The target is an addiction module antidote protein of the HigA family, from Enterobacterales, and the binder is a nanobody.

Target sequence: MTKHNPPHAGEIIADIMEDLDIGIRELARALAVAPSSASHMVAGLTSITPEMAIKLSAVLGSTPAMWLRIQAAYDLDRAEKAVDLSVLNSRYKPEPL

Starting nanobody, numbered straight through from its first residue: QVQLVESGGGSVQAGGSLRLSCAASGYISSIYRVGWFRQAPGKEREGVAALLIIVDYTYYADSVKGRFTVSLDNAKNTVYLQMNSLKPEDTALYYCAALSGYTRARFRVYNMDYWGQGTQVTVSA

Predicted complex (target, then binder):
Amino acid sequence: MTKHNPPHAGEIIADIMEDLDIGIRELARALAVAPSSASHMVAGLTSITPEMAIKLSAVLGSTPAMWLRIQAAYDLDRAEKAVDLSVLNSRYKPEPL
Amino acid sequence: QVQLVESGGGSVQAGGSLRLSCAASGYISSIYRVGWFRQAPGKEREGVAALLIIVDYTYYADSVKGRFTVSLDNAKNTVYLQMNSLKPEDTALYYCAALSGYTRARFRVYNMDYWGQGTQVTVSA
């Protein structure tokens, strides 16, 4: 199928950091967060919050909404792999046109 | 399945400009990166520029920074490469390529999933 594993935001941030030739300490300073917070985010161990999305937009570009969409796509993909649809009742789903 | 078609190549004198187009069709909603690559006679294919679509971030090879610009027209599913201040060294067959899965491979040829047929750019002294 055409479905792909969406990246966690940290992979995208790391790609940009490589282009800018900056490390975790430089990123953390720019975002005004602790180095451990930046490290966990880049490693994909923490979710992008609205507050962090605003900071990422201001420091790296794009928009807060786009950073949040990246996180949502990642989370949805993982949830789709875990949720068992066969136990759900779809009686309220409208008929397709 | 994605199809890429380049256009806009041609001959130009040094100092001139050209704009290349890469029109994409098929399952394009899954594309994370579109890149421009070039291959001069007797040389290996090299990365020129790329657009990381998901965050609208652009990458450029050092040899083209300040002269080339990548842009995207979402309505037409077309990526452009605006090439200004062209030099004879820019003479090459130019390809667009697309990456449908995400990897951290800015300009590495082996990571691209789809390739166009290429369009020739020739810059005379």

Everything below is computed rather than measured: the structures are models, and each verdict on binding is a prediction read from a model's view of the interface.

## L52->I, Y57->H and R104->N

In the starting sequence, Y57 in CDR2 rests against the target's I16 and D19 and hydrogen-bonds to D19. Nearby L52 only grazes I12 and D15. R104, in CDR3, lies against A14 and forms a salt bridge with E18. With all three replaced, does the binder become less sticky toward the target?

No, it is predicted to become stickier, and this variant becomes the parent sequence. H57 keeps both the contacts and the hydrogen bond to D19, while I52 now also brushes I16 and D19. N104 touches nothing steadily, so the E18 salt bridge is gone. The binder shifts, and Y32 gains contact with I12 and D15. Histidine is polar enough to keep serving D19, which may be why Y57->H is tolerated, but the three replacements can't be ranked.

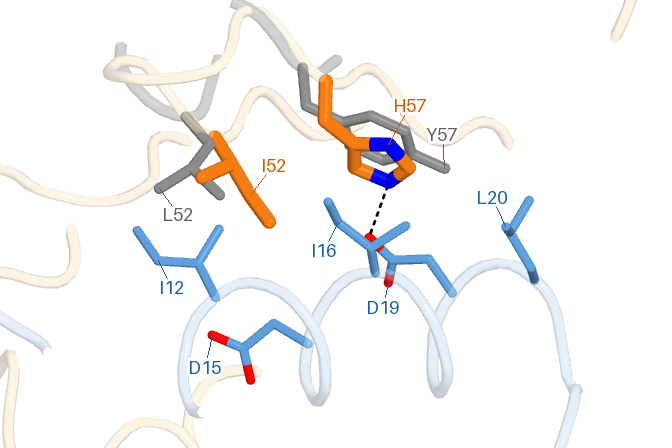
Y57->H and L52->I near the target's I12, D15, I16, D19 and L20, with old side chains in gray, new ones in orange and target residues in blue. Only one of the repeated predictions is pictured each time, with dashes for its possible hydrogen bonds; the text counts only contacts that most of the models share.

## Y27->N, Y32->R and V55->I

Two of these are in CDR1: Y27, which touches the target's M1, and Y32, which lies against I12 and D15 and hydrogen-bonds to D15. V55, in CDR2, sits against I12, S62 and W67. If the budget only covers variants that improve binding, does this one qualify?

It doesn't; predicted binding drops sharply, and the parent sequence stays. The model finds no placement it trusts for this variant, so there are no new contacts to read. Arginine's positive charge should suit D15, so charge alone doesn't account for the loss, and the three replacements can't be told apart.

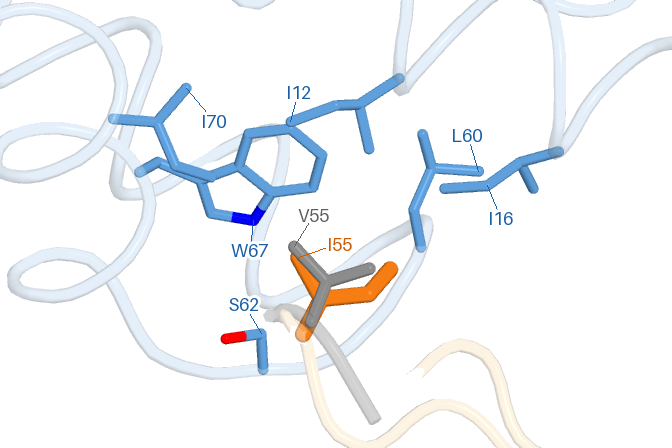
V55->I beside the target's I12, I16, L60, S62, W67 and I70.

## Y32->F, Y59->D and Y102->F

Y32 still hydrogen-bonds to the target's D15. Y59, in CDR2, rests against D19, and Y102, in CDR3, lies along H4, N5, P6 and P7. Does the variant show enhanced affinity over the parent sequence?

No, its predicted affinity is diminished, and the parent sequence is kept. Again the modelled placement is too uncertain to interpret. One plausible cost is Y59->D, which would set a negative charge near the target's own acidic D19, though the other two replacements may share the blame.

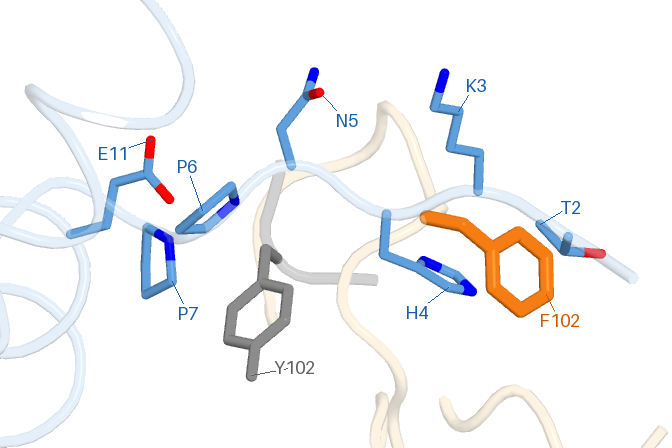
Y102->F, with the variant laid onto the parent's pose, near the target's T2, K3, H4, N5, P6, P7 and E11.

## Y27->V, Y59->R and A105->K

Y27 touches M1 and Y59 touches D19, both on the target. A105, in CDR3, has no steady contact. Two of the replacements add positive charge to a binder facing several acids. Do they leave binding intact?

No, the variant is predicted to bind worse, and the parent sequence remains. R59 still rests against D19, but neither V27 nor K105 finds a steady partner. The pose moves: R106 picks up a salt bridge with E18, while R108 loses its own with D15 and Y102 leaves N5 and P6. Added positive charge apparently helps little unless it meets an acid without disturbing existing pairs.

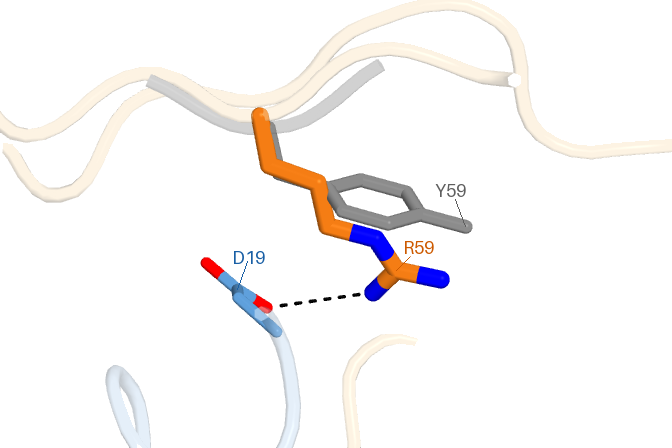
Y59->R beside the target's D19.

## V55->A, Y102->L and R108->S

V55 lies against the target's I12, S62 and W67, and Y102 against H4, N5, P6 and P7. R108, in CDR3, forms salt bridges with D15 and E18. Does this variant improve binding, or is it a liability?

It's a liability, with a large predicted loss, and the parent sequence stands. No trustworthy pose emerges. Serine has no charge to offer D15 and E18, which probably hurts, but two other contact residues shrink at the same time, so the damage can't be divided.

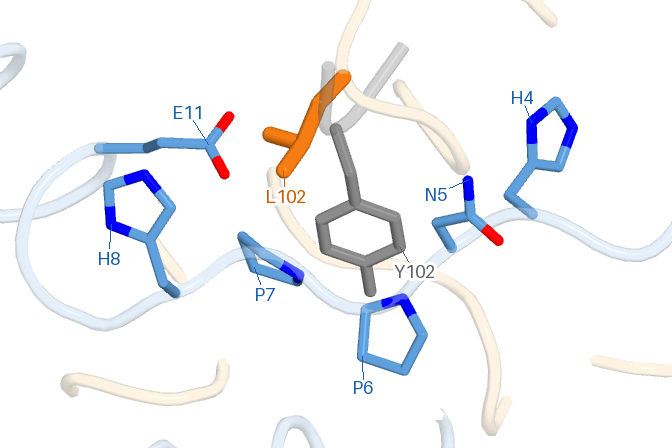
Y102->L near the target's H4, N5, P6, P7, H8 and E11.

## R33->E

R33, in CDR1, forms a salt bridge with the target's D19. Here it alone is replaced, by a residue of opposite charge. Does the binder become less sticky toward the target?

Yes, much less sticky by the model's reckoning, so the parent sequence is unchanged. The variant has no confident placement. Because this is a single replacement, the loss belongs to it: a glutamate would face D19 with like charge, trading attraction for repulsion.

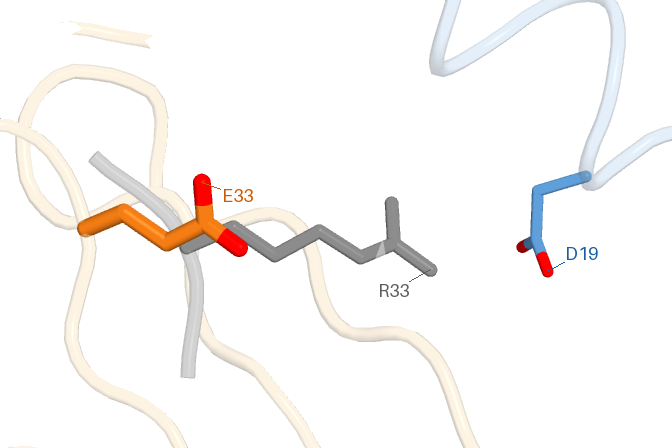
R33->E beside the target's D19.

## I52->A

I52, in CDR2, makes only light contact with the target's I12, D15, I16 and D19. Trimming it to alanine removes most of its side chain. Does this variant qualify for a budget reserved for improvements?

It doesn't; predicted binding falls a long way, and the parent sequence is retained. The model can't place the variant with confidence. Alanine is too small to fill the same space, a likely cause, though the loss is larger than such light contacts would suggest.

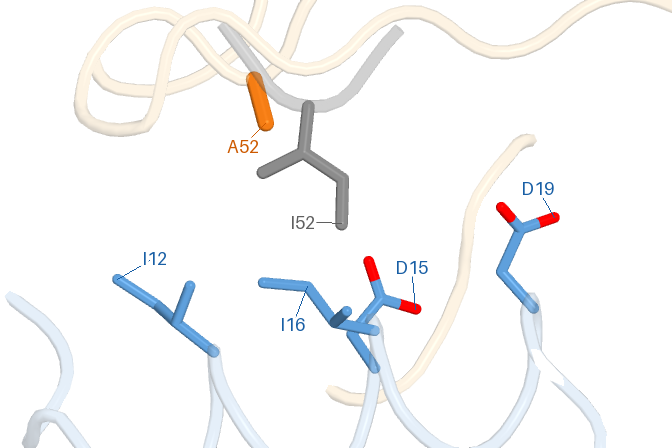
I52->A near the target's I12, D15, I16 and D19.

## T103->G

T103 sits in CDR3 and has no steady contact with the target. Does swapping it for glycine give enhanced affinity over the parent sequence?

Yes, enhanced, according to the prediction, and the variant becomes the new parent. G103 now grazes E11 as the pose shifts. Other contacts disappear: Y27 leaves M1, and Y102 leaves N5 and P6. The contact list therefore doesn't explain the gain. Glycine's flexibility may let the loop settle differently, but that is only a guess.

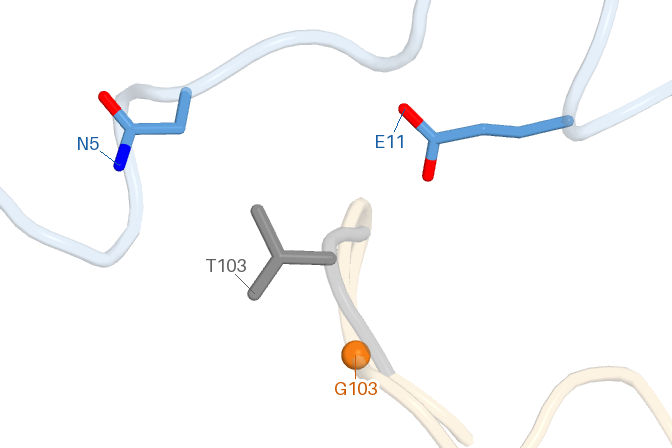
T103->G near the target's N5 and E11.

## A105->G

Two positions along CDR3, A105 also lacks a steady contact with the target. Does replacing it with glycine leave binding intact?

Yes, and it is predicted to improve it, so this variant is carried forward as the parent sequence. The backbone of G105 now hydrogen-bonds to the target's D15. With no side chain in the way, glycine may let the backbone come close enough to make that bond.

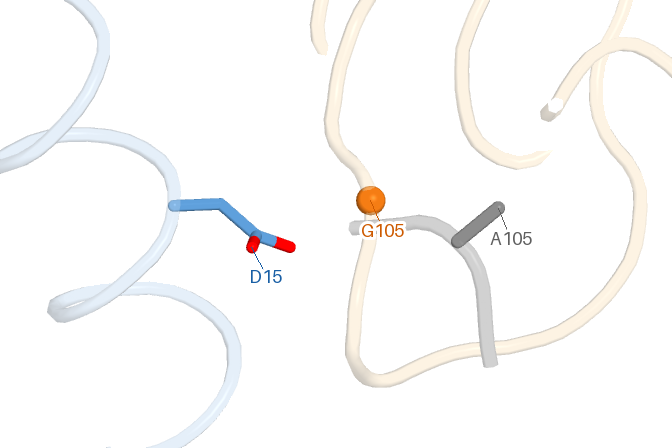
A105->G beside the target's D15, with the old binder laid onto the new pose.

## V109->A

V109 lies further along CDR3 and doesn't touch the target. Does shortening it to alanine improve binding, or is it a liability?

Neither; it's predicted to be neutral, and the parent sequence stays as it is. A109 makes no contact either, which fits the flat result. The backbone of G103 gains a hydrogen bond to E11, without a visible payoff in the prediction.

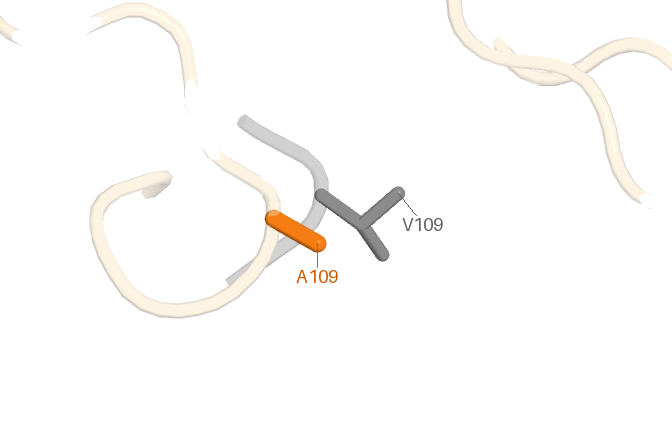
V109->A, with no target residue close enough to be drawn.

## I54->L, G101->P and Y102->D

I54, in CDR2, rests against the target's I70. In CDR3, Y102 rests against P7, while G101 touches nothing steadily. Does the binder become less sticky with all three replaced?

Yes, far less sticky, the model predicts, and the parent sequence holds. Yet L54 touches both P7 and I70, and P101 also reaches P7. D102 merely grazes N5, so the tyrosine's contact with P7 is lost. That is a modest change beside such a large drop, and the contacts don't explain it.

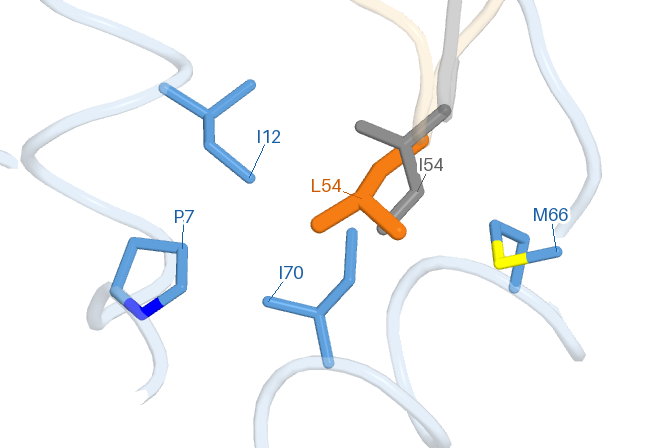
I54->L near the target's P7, I12, M66 and I70.

## R108->K

In the current parent, R108 only grazes the target's E18. Lysine keeps the positive charge on a different side chain. Does the variant qualify as an improvement?

It doesn't; predicted binding is flat, and the parent sequence is kept. K108 has no steady contact, so little is lost from an already light touch. The preserved charge may also help to keep the result level.

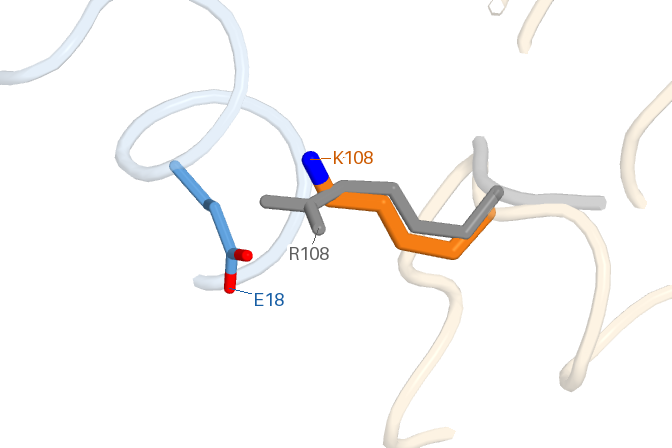
R108->K beside the target's E18.

## Y27->D, I54->M and H57->F

Y27 now only grazes the target's T2, and I54 rests against I70. H57 lies against I16, D19 and L20 and hydrogen-bonds to D19. Is affinity enhanced over the parent sequence when all three change?

No, it is strongly diminished in the prediction, and the parent sequence stays. F57 settles among I16, L20 and L60 and leaves D19. M54 reaches P7, I12 and I70, D27 touches nothing steadily, and G105 loses its backbone hydrogen bond to D15. The added greasy contacts don't compensate. Phenylalanine's side chain can't hydrogen-bond to D19, a likely part of the cost, though not one isolated here.

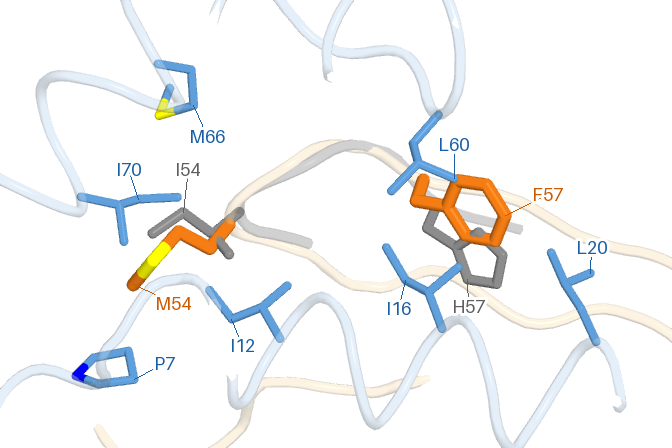
I54->M and H57->F near the target's P7, I12, I16, L20, L60, M66 and I70.

## D56->G, L99->I and Y102->D

D56, in CDR2, and L99, at the start of the CDR3 region, have no steady contact with the target. Y102 rests against P7. Does this combination leave binding intact?

Yes, and it is predicted to improve it, so the variant becomes the parent sequence. G56 and I99 still touch nothing, while D102 grazes K3. Opposite charges could make that a favorable meeting, but the gain can't be assigned to any one replacement. The same Y102->D was part of a variant with a large predicted loss, so its effect seems to depend on its company.

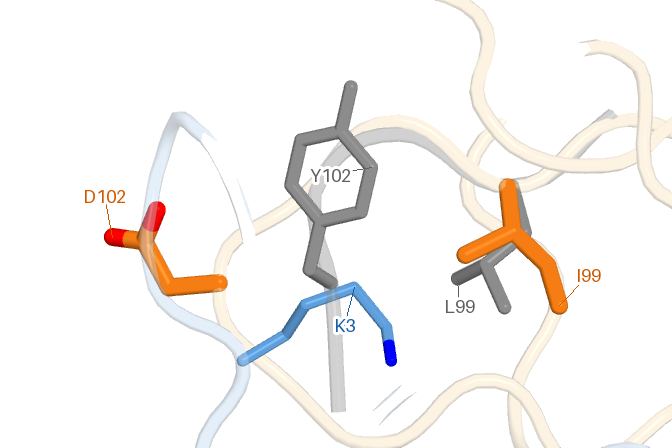
Y102->D and L99->I near the target's K3, with the old binder laid onto the new pose.

## R33->N, H57->M and R108->K

R33 forms a salt bridge with the target's D19, H57 hydrogen-bonds to D19 and touches I16, and R108 forms a salt bridge with E18. Does replacing all three improve binding, or is it a liability?

It's a liability, with a large predicted loss, and the parent sequence is unchanged. The model settles on no dependable pose. Asparagine lacks arginine's charge and methionine is a poor polar partner, so D19 is probably left underserved. R108->K looked neutral by itself in an earlier parent, which makes it a less likely culprit.

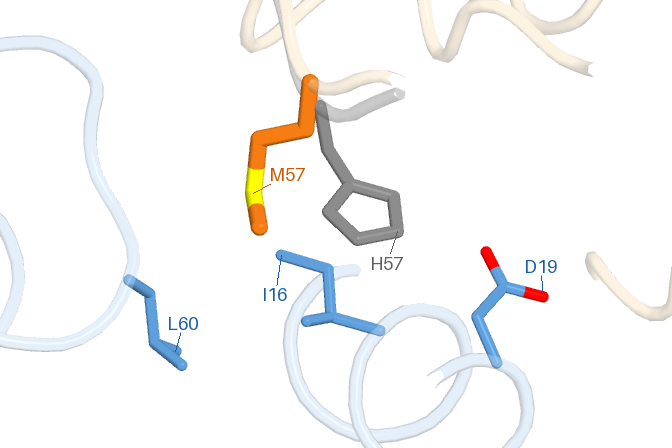
H57->M, with the variant laid onto the parent's pose, near the target's I16, D19 and L60.

## I54->L, G101->P and Y110->E

I54 lies against the target's M66 and I70, G101 grazes K3, and Y110, late in CDR3, makes no steady contact. Does the binder become less sticky toward the target?

No, it is predicted to be equally sticky, so the parent sequence remains. L54 keeps I70 but leaves M66, P101 rests against N5, and E110 touches nothing. G105 loses its backbone hydrogen bond to D15. Leucine is greasy like isoleucine, which may soften that swap. The contacts don't show why I54->L and G101->P are tolerated here but belonged to a heavily losing variant before.

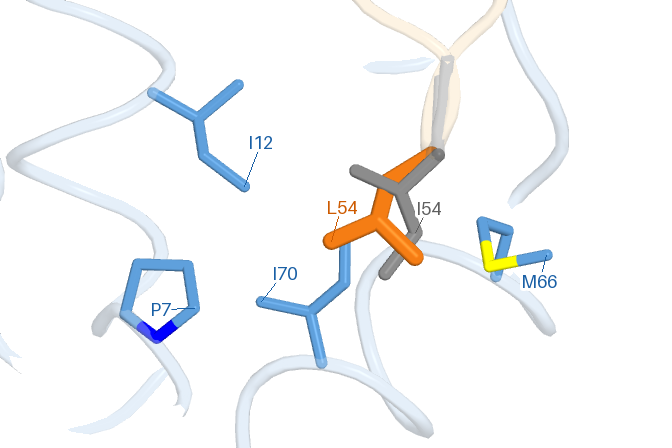
I54->L near the target's P7, I12, M66 and I70.

## The final sequence

The overall best is the variant that brought in D56->G, L99->I and Y102->D, on top of L52->I, Y57->H, R104->N, T103->G and A105->G. It is predicted to bind far better than the starting nanobody.

Final nanobody: QVQLVESGGGSVQAGGSLRLSCAASGYISSIYRVGWFRQAPGKEREGVAALIIIVGHTYYADSVKGRFTVSLDNAKNTVYLQMNSLKPEDTALYYCAAISGDGNGRFRVYNMDYWGQGTQVTVSA

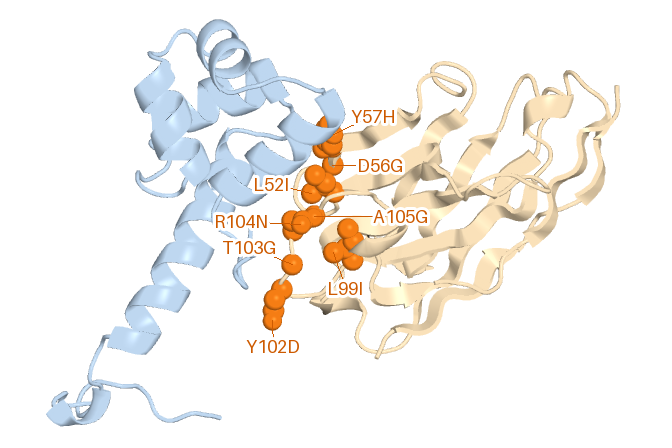
The whole final complex, with the target in pale blue, the binder in pale orange and the side chains that differ from the start as orange spheres.

## What this target wants from a binder

The predictions favor a binder that answers the target's acids, D15, E18 and D19. Position 33 carries the clearest lesson: keep arginine facing D19, and avoid acid there. Position 57 seems to want a side chain that can hydrogen-bond to D19. Histidine does so in the final model, while phenylalanine and methionine appear only in heavily losing groups. Position 108 accepts arginine or lysine, so positive charge looks sensible there.

Beside the acids lies a greasy patch that includes I12, M66, W67 and I70. Position 52 needs more bulk than alanine, and isoleucine serves well. Keeping valine at 55 and a greasy residue at 54 is prudent, though replacements at both were tested only in groups. The same doubt covers Y32 and Y59, whose replacements all came in losing combinations.

In CDR3, glycine is favored at 103 and 105, where each swap was tested alone. Aspartate at 102 is usable in the final sequence but isn't a general rule. Above all, the predictions advise against giving up a charge pair or hydrogen bond to D19 for extra greasy contact.